Nanobody substitutions against a Peptostreptococcus DUF2922 protein

The site on this DUF2922 domain-containing protein from Peptostreptococcus posed a problem of mixed chemistry. Its helices, strands and loops presented aliphatic side chains and a tyrosine alongside charged groups and amides. A binder had to cover the oily surface, which offers little direction beyond its shape, without burying the polar groups unpaired.

Target sequence: MNNKILLMRFKKEDNKAFSISIKAPRANVTEEEIKNVMDYIVDNSLIIPGGVAIVEAIDARLTSTTTEKIDLILE

Starting nanobody, numbered sequentially along its 117 residues: EVQLVESGGGLVQPGRSLTLSCAASGFTISTYIMGWYRQAPGKQRELVAAILPFGLLYADSVKGRFTISRDNAKNSIYLQMNSLRPEDTALYYCAADDYYDRDYSYWGQGTQVTVSS

Modelled complex:
Amino acid sequence: MNNKILLMRFKKEDNKAFSISIKAPRANVTEEEIKNVMDYIVDNSLIIPGGVAIVEAIDARLTSTTTEKIDLILE
Amino acid sequence: EVQLVESGGGLVQPGRSLTLSCAASGFTISTYIMGWYRQAPGKQRELVAAILPFGLLYADSVKGRFTISRDNAKNSIYLQMNSLRPEDTALYYCAADDYYDRDYSYWGQGTQVTVSS
Repeated sequence: MNNKILLMRFKKEDNKAFSISIKAPRANVTEEEIKNVMDYIVDNSLIIPGGVAIVEAIDARLTSTTTEKIDLILE
Repeated sequence: EVQLVESGGGLVQPGRSLTLSCAASGFTISTYIMGWYRQAPGKQRELVAAILPFGLLYADSVKGRFTISRDNAKNSIYLQMNSLRPEDTALYYCAADDYYDRDYSYWGQGTQVTVSS
């Protein structure tokens, strides 16, 4: 199971932030691929959140989460 | 000749399911951003789901209900639509876009989905 999330952050025309999350992105995704897709999203207005255009790509983050269950001996 | 042909639309009751298909010819879909869009009367066309090079993107209104998929051997994409609502009523379009060279964009003619009692 891929527990990673790719978060792509953008700025909208009203200067507010907007984020797109991709669950379980391809394991060998490259910075260049991410940049090219983010530029495409901006240039083609792929998503217009709440009717406000996205005008700028800010950054992208890849986050992994792990959870470890600790078996406690309890009374 | 380049074509995108949608099929699978129809009239269904709320809560039911439909599967849309989009067959591409004249180009290979594997290098394109493939997507489903919809437009209801009097509304702007909106993205429903897209296949990006590194993952899948869904509109918030359809997350958990719709699933986009691709079959490269059949040069086709699909949209599985579950738990349909009247608000999903629209003309659904398949689209292909070369995100690297933005001069190449292809659209289908659309297939109508109507969700009504």

All structures and outcomes here were computed from predictions of the binding interface, and none was measured.

In the starting model, binder F54 in CDR2 sat among target L6, M8, V29, E33, I34 and V37, and both it and binder P53 made backbone hydrogen bonds to target R26. CDR3 lay against target Y40, and framework residues covered target L46 and I47. Each mutant was made from the best design so far, called the reference, and compared with it.

With I to W at position 33 and F to W at position 54, the binder was predicted to grip the target worse. In the reference, I33 of CDR1 rested on target Y40 and binder F54 filled its largely nonpolar pocket, but the mutant could not be placed reliably. One or both indole rings may have been too bulky.

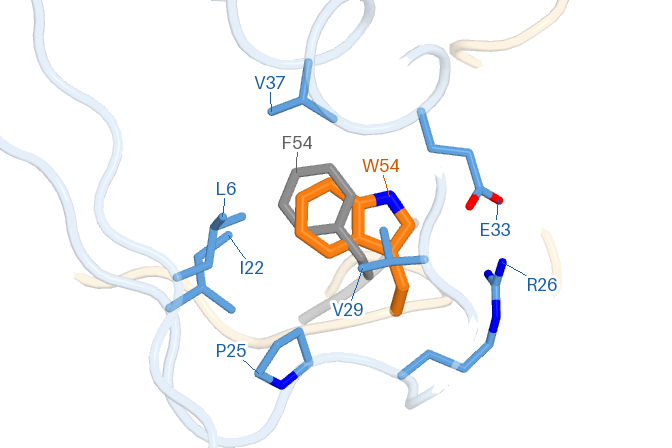
F to W at binder position 54, with the old side chain gray, the new one orange and target residues, including L6, V29 and V37, blue. Each close-up shows one of several predicted models, with close polar atoms joined by dashes; the text goes by what most predictions agree on, which may be fewer bonds.

Once D to H at position 97, R to N at position 102 and D to E at position 103 were made, the binder was expected to grip more tightly than the reference. In CDR3, D97 had touched and hydrogen bonded to target Y40, whereas H97 lay against both target Y40 and L46. Binder R102 had formed a salt bridge with target D43, and the shorter N102 instead met target Y40 and hydrogen bonded to target N44. Position 103 had no lasting contact in either form. Elsewhere, binder I33 left target Y40, and binder Y37 and L47 left target L46. Neutral polar groups may suit the tyrosine's surroundings better than charges, though no substitution could be credited alone. This mutant became the reference.

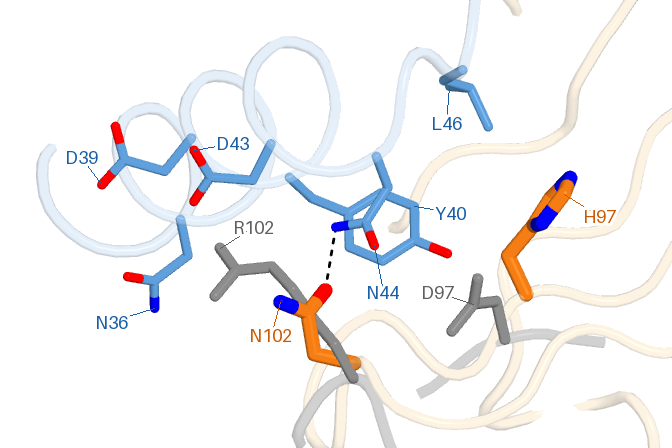
R to N at binder position 102 and D to H at position 97, near target Y40, D43, N44 and L46.

With G to S at position 55, L to M at position 56 and Y to S at position 99, the modelled hold loosened sharply. Binder G55 and L56 had only grazed target I22, while binder Y99 had leaned on target Y40. No dependable complex emerged for the mutant. Losing the aromatic contact or glycine's backbone freedom could each have been responsible.

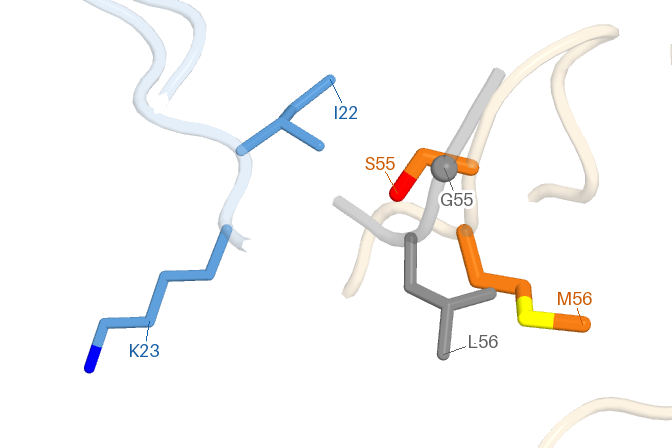
G to S at binder position 55 and L to M at position 56, beside target I22 and K23.

The mutant with G to T at position 55 and Y to A at position 99 was predicted to bind far less tightly than the reference. Its placement was uncertain. Threonine put a branched side chain where glycine had skimmed target I22, and alanine removed the ring that had met target Y40. Because the two positions again changed together, their effects could not be separated.

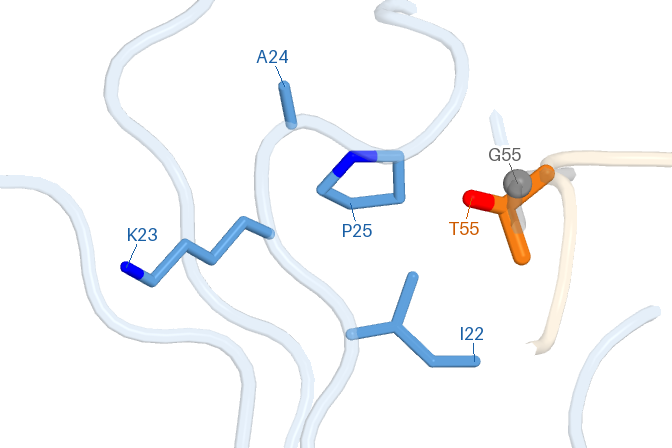
G to T at binder position 55, with target I22, K23, A24 and P25.

With P to W at position 53, computed binding was much worse. Proline had rested on target V37 and made a backbone hydrogen bond to target R26, but tryptophan merely brushed that arginine. New contacts from binder I33 to target Y40 and binder L57 to target I47 did not compensate. Proline's compact ring probably both shaped CDR2 and fitted against the valine.

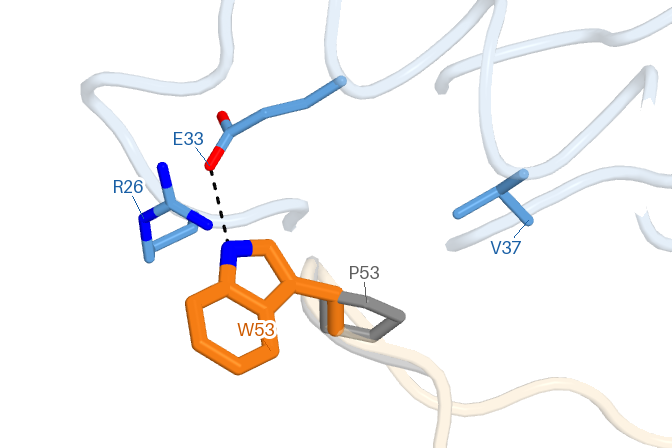
P to W at binder position 53, with target R26, E33 and V37.

With L to S at position 52, the binder was predicted to grip far worse. Leucine had lain against target V37, and the mutant had no trustworthy bound arrangement. As this was a lone substitution, it suggested that a small hydroxyl side chain could not replace leucine's nonpolar bulk in CDR2.

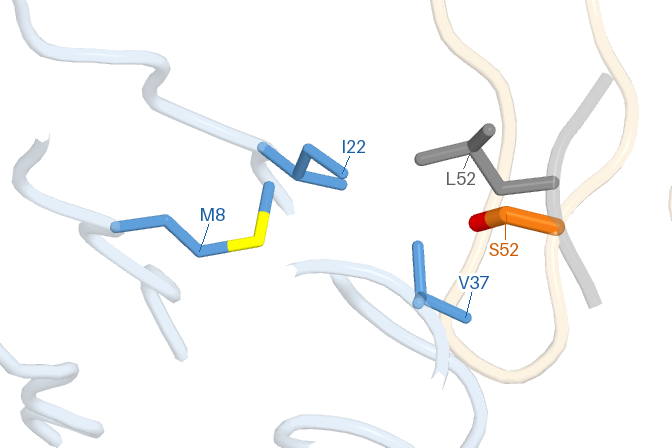
L to S at binder position 52, with target M8, I22 and V37.

Once F to R at position 54 and N to F at position 102 were made, the expected grip was far looser than that of the reference. Binder F54 had occupied the pocket and binder N102 had hydrogen bonded to target N44, but the prediction left both replacements without a reliable position. Burying arginine's charge among aliphatic groups would be costly, and a phenyl ring cannot replace an amide's hydrogen bond, so both may have contributed.

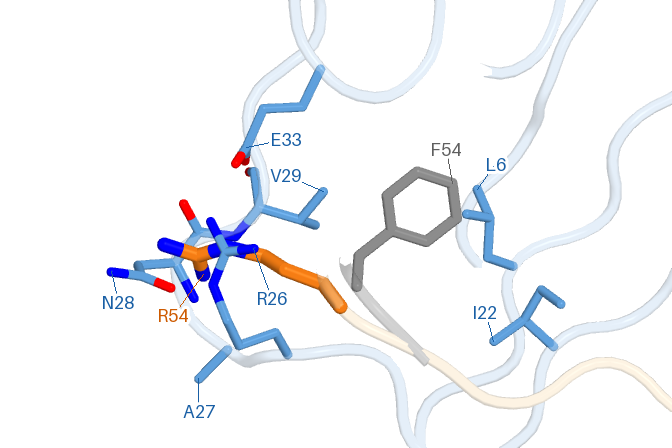
F to R at binder position 54, laid onto the reference's pose, with target L6, I22, R26, V29 and E33.

With L to R at position 57, the predicted hold weakened greatly. This CDR2 leucine had covered target I20 and I22, whereas arginine only skirted target F18, I20 and I47. Binder F54 picked up target I22, but binder L52 lost target V37. The isoleucine-rich patch seemed a poor home for a charged group.

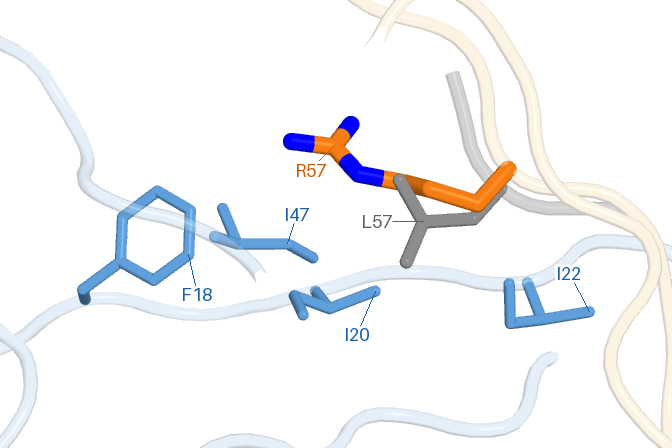
L to R at binder position 57, among target F18, I20, I22 and I47.

By prediction, the mutant with I to V at position 29, N to G at position 102 and Y to F at position 104 might well bind about as tightly as the reference. Binder position 29 in CDR1 stayed off the target. Binder G102 kept only a faint touch on target Y40 and N44, losing the hydrogen bond, while binder F104 newly grazed target Y40. Either that bond mattered little or the other substitutions offset its loss. The reference was kept.

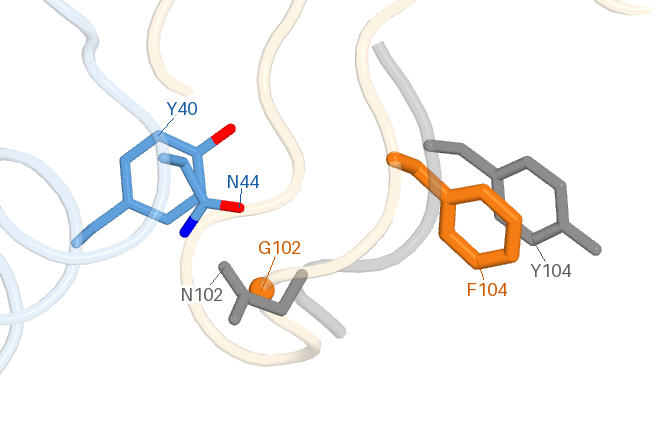
N to G at binder position 102 and Y to F at position 104, with target Y40 and N44.

With L to P at position 56 and D to T at position 101, modelled binding was much poorer. Binder position 56 brushed target I22 before and after, and position 101 made no steady contact either way. Binder P53 even gained target E33, and binder F54 gained target I22. The contacts did not explain the loss, although a second proline might have strained CDR2.

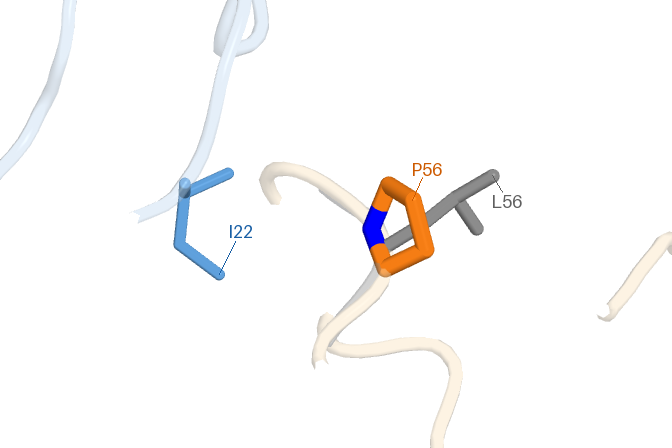
L to P at binder position 56, beside target I22.

With L to Y at position 52 and P to W at position 53, the binder was computed to grip far worse. Both original residues had pressed on target V37, and the proline had also bonded through the backbone to target R26. The mutant found no convincing fit, perhaps because two large aromatics crowded a space suited to smaller aliphatic groups.

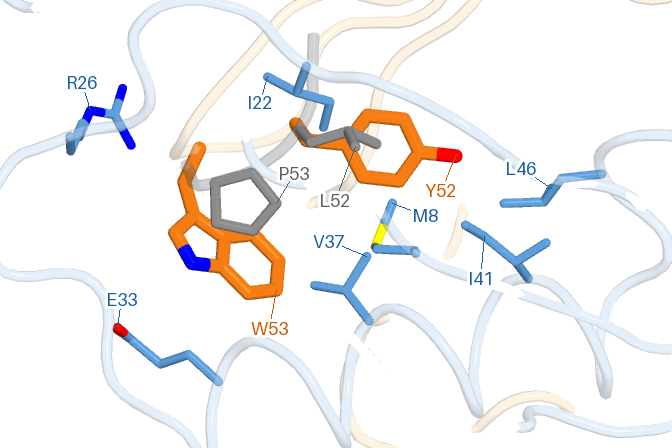
L to Y at binder position 52 and P to W at position 53, with target M8, I22, R26 and V37.

Once T to D at position 31, H to L at position 97 and S to A at position 105 were made, the binder was expected to grip more loosely than the reference. Binder position 31 remained out of steady contact, L97 met target Y40 and L46 as histidine had, and A105 lost serine's slight touch on target Y40. These small differences gave no clear cause.

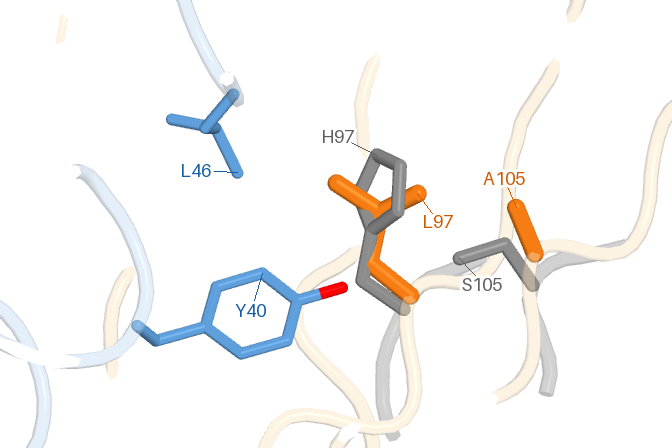
H to L at binder position 97 and S to A at position 105, with target Y40 and L46.

With G to F at position 55, the predicted hold loosened drastically. Glycine had scarcely reached target I22, yet replacing it left the binding arrangement unresolved. Together with the serine and threonine mutants, this suggested that the CDR2 turn needed glycine's flexibility or had no room for a side chain.

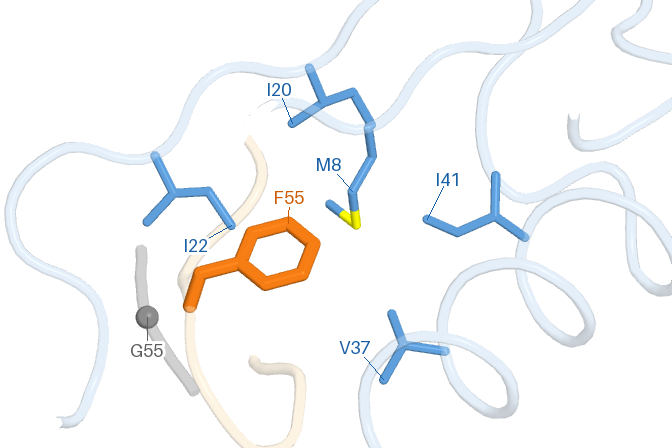
G to F at binder position 55, with target M8, I20, I22, V37 and I41.

The mutant with L to E at position 52, F to M at position 54 and L to R at position 56 was predicted to bind much less tightly than the reference. Its contacts could not be assigned with confidence. Charges replaced leucines that had rested on target V37 and grazed target I22, and the pocket lost its aromatic ring, so any of the three could have spoiled the nonpolar fit.

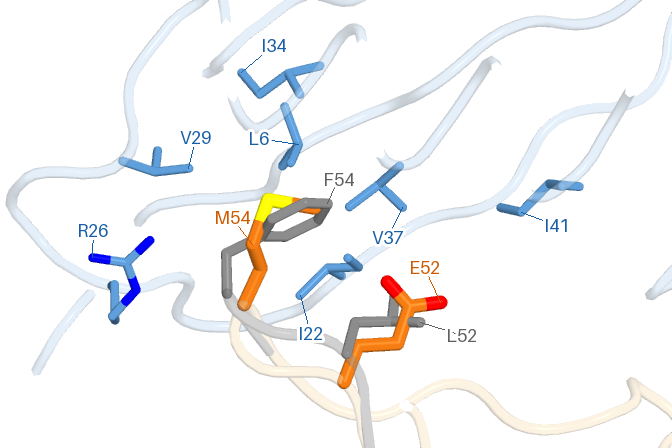
F to M at binder position 54 and L to E at position 52, with target L6, I22, V29, I34 and V37.

With F to H at position 54, computed binding was far worse. Phenylalanine's close fit among target L6, M8, V29, I34 and V37 gave way to an uncertain complex. Histidine is also a flat ring, but it is smaller and more polar, so the pocket apparently required hydrophobicity and size as well as shape.

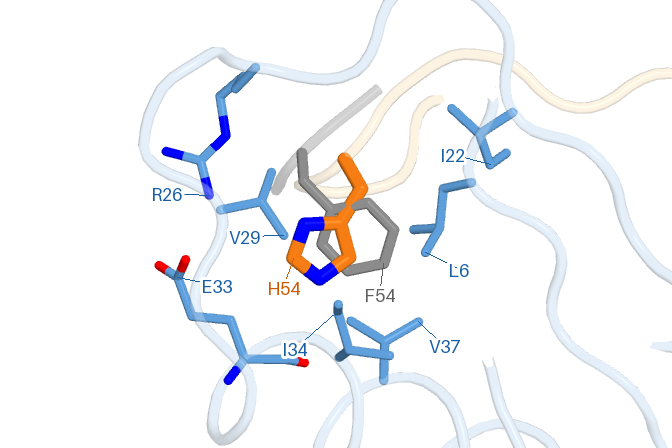
F to H at binder position 54, with target L6, V29, I34 and V37.

With P to Y at position 53, the binder was predicted to grip much worse. Tyrosine preserved the backbone hydrogen bond to target R26 but lost target V37, while binder L57 gained target I47 and binder Y99 gained target N36. The hydrogen bond thus appeared insufficient without proline's rigidity or its fit against the valine.

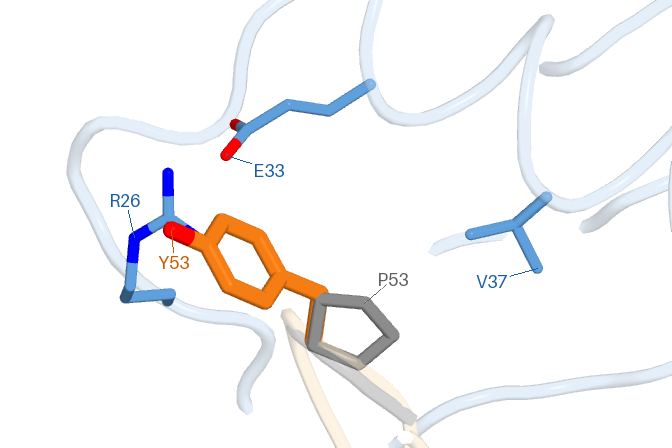
P to Y at binder position 53, with target R26, E33 and V37.

Once Y to R at position 100 was made, the binder was expected to grip more tightly than the reference. Neither side chain at this CDR3 position touched the target consistently, so direct contacts did not account for the gain. An effect on loop shape or overall charge was possible. This mutant became the reference.

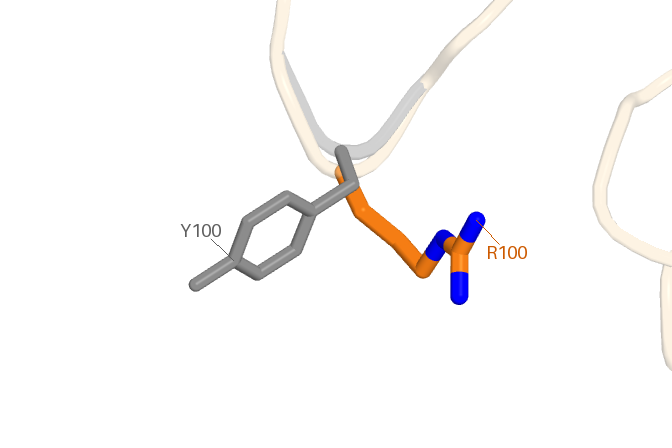
Y to R at binder position 100, with no target residue close enough to be drawn.

With P to E at position 53, F to M at position 54 and Y to Q at position 99, the modelled hold slackened greatly. The backbone bonds to target R26 survived, but binder E53 left target V37 and brought its negative charge near target E33. Binder M54 kept target V29, I34 and V37 and gained I22 while losing L6 and M8. Binder Q99 kept target Y40 but lost V37. New contacts from binder I33, L57 and K63 to target Y40, I47 and S21, respectively, did not rescue it. Charge repulsion and a less well filled pocket were likely causes.

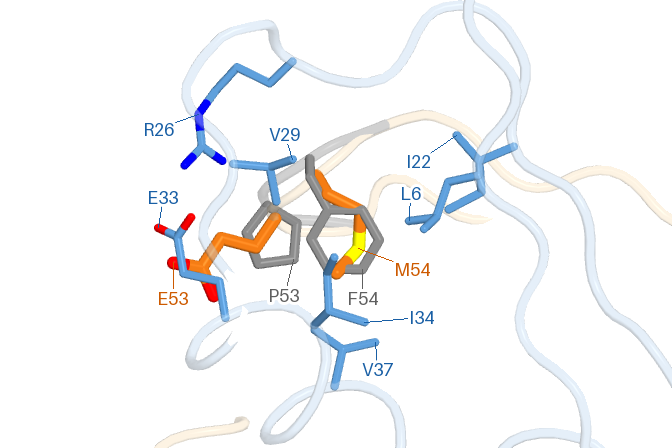
F to M at binder position 54 and P to E at position 53, with target L6, R26, E33 and V37.

The mutant with Y to P at position 104 and S to A at position 105 was predicted to bind far more tightly than the reference. Binder Y104 had made no steady contact, and P104 only brushed target Y40 and N44. Binder S105 had by then been hydrogen bonded to target Y40, which A105 just grazed. Farther away, binder I33 settled on target L46, binder Y37 hydrogen bonded to that leucine's backbone, and binder L52 shifted from target V37 to I22. The pair may have reshaped CDR3 and reseated the binder, although neither substitution was tested alone. Both were carried forward.

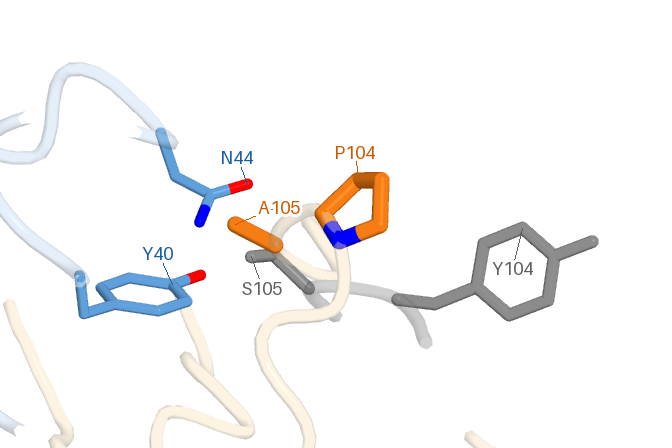
Y to P at binder position 104 and S to A at position 105, with target Y40 and N44.

That mutant was the best design overall, with a confidently modelled interface and far better predicted binding than the start. Its new residues, all in CDR3, were H97, R100, N102, E103, P104 and A105.

Final sequence: EVQLVESGGGLVQPGRSLTLSCAASGFTISTYIMGWYRQAPGKQRELVAAILPFGLLYADSVKGRFTISRDNAKNSIYLQMNSLRPEDTALYYCAAHDYRDNEPAYWGQGTQVTVSS

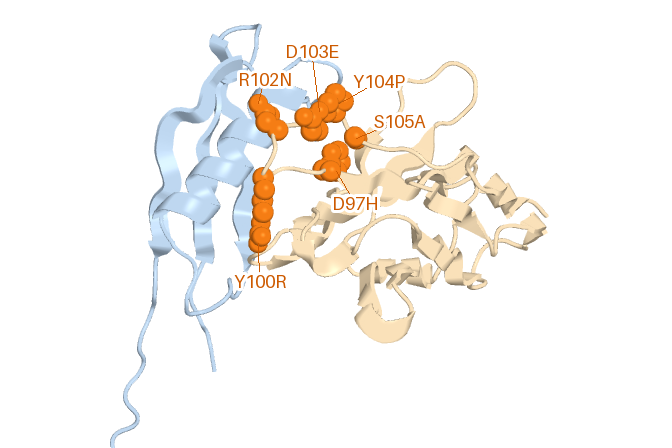
The whole final complex, with the target pale blue, the binder pale orange and side chains that differ from the start as orange spheres.

The predictions favored a closely fitted, nonpolar CDR2. They preferred phenylalanine at binder position 54 in the pocket of target L6, M8, V29, I34 and V37, and proline at 53 against target V37, both with backbone hydrogen bonds to target R26. They also favored glycine at binder position 55 and leucines at 52 and 57, which finished on target I22 and I20. Every mutant that altered this loop fared worse, so added charge, polarity or bulk there was best avoided.

Around target Y40, the predictions favored rings and neutral polar side chains. Binder H97 ended up packed against and hydrogen bonded to that tyrosine, binder Y99 spanned target V37 and Y40, binder N102 bonded to target D43 and N44, and binder E103 made a backbone hydrogen bond to target Y40. These preferences were less certain because they came from combined substitutions, and N102 was dispensable in one combination. Binder I33, Y37 and L47 completed the interface at target L46 and I47. The room for predicted improvement lay in CDR3, including positions with little direct contact, where arginine at 100 and the pairing of proline at 104 with alanine at 105 were preferred.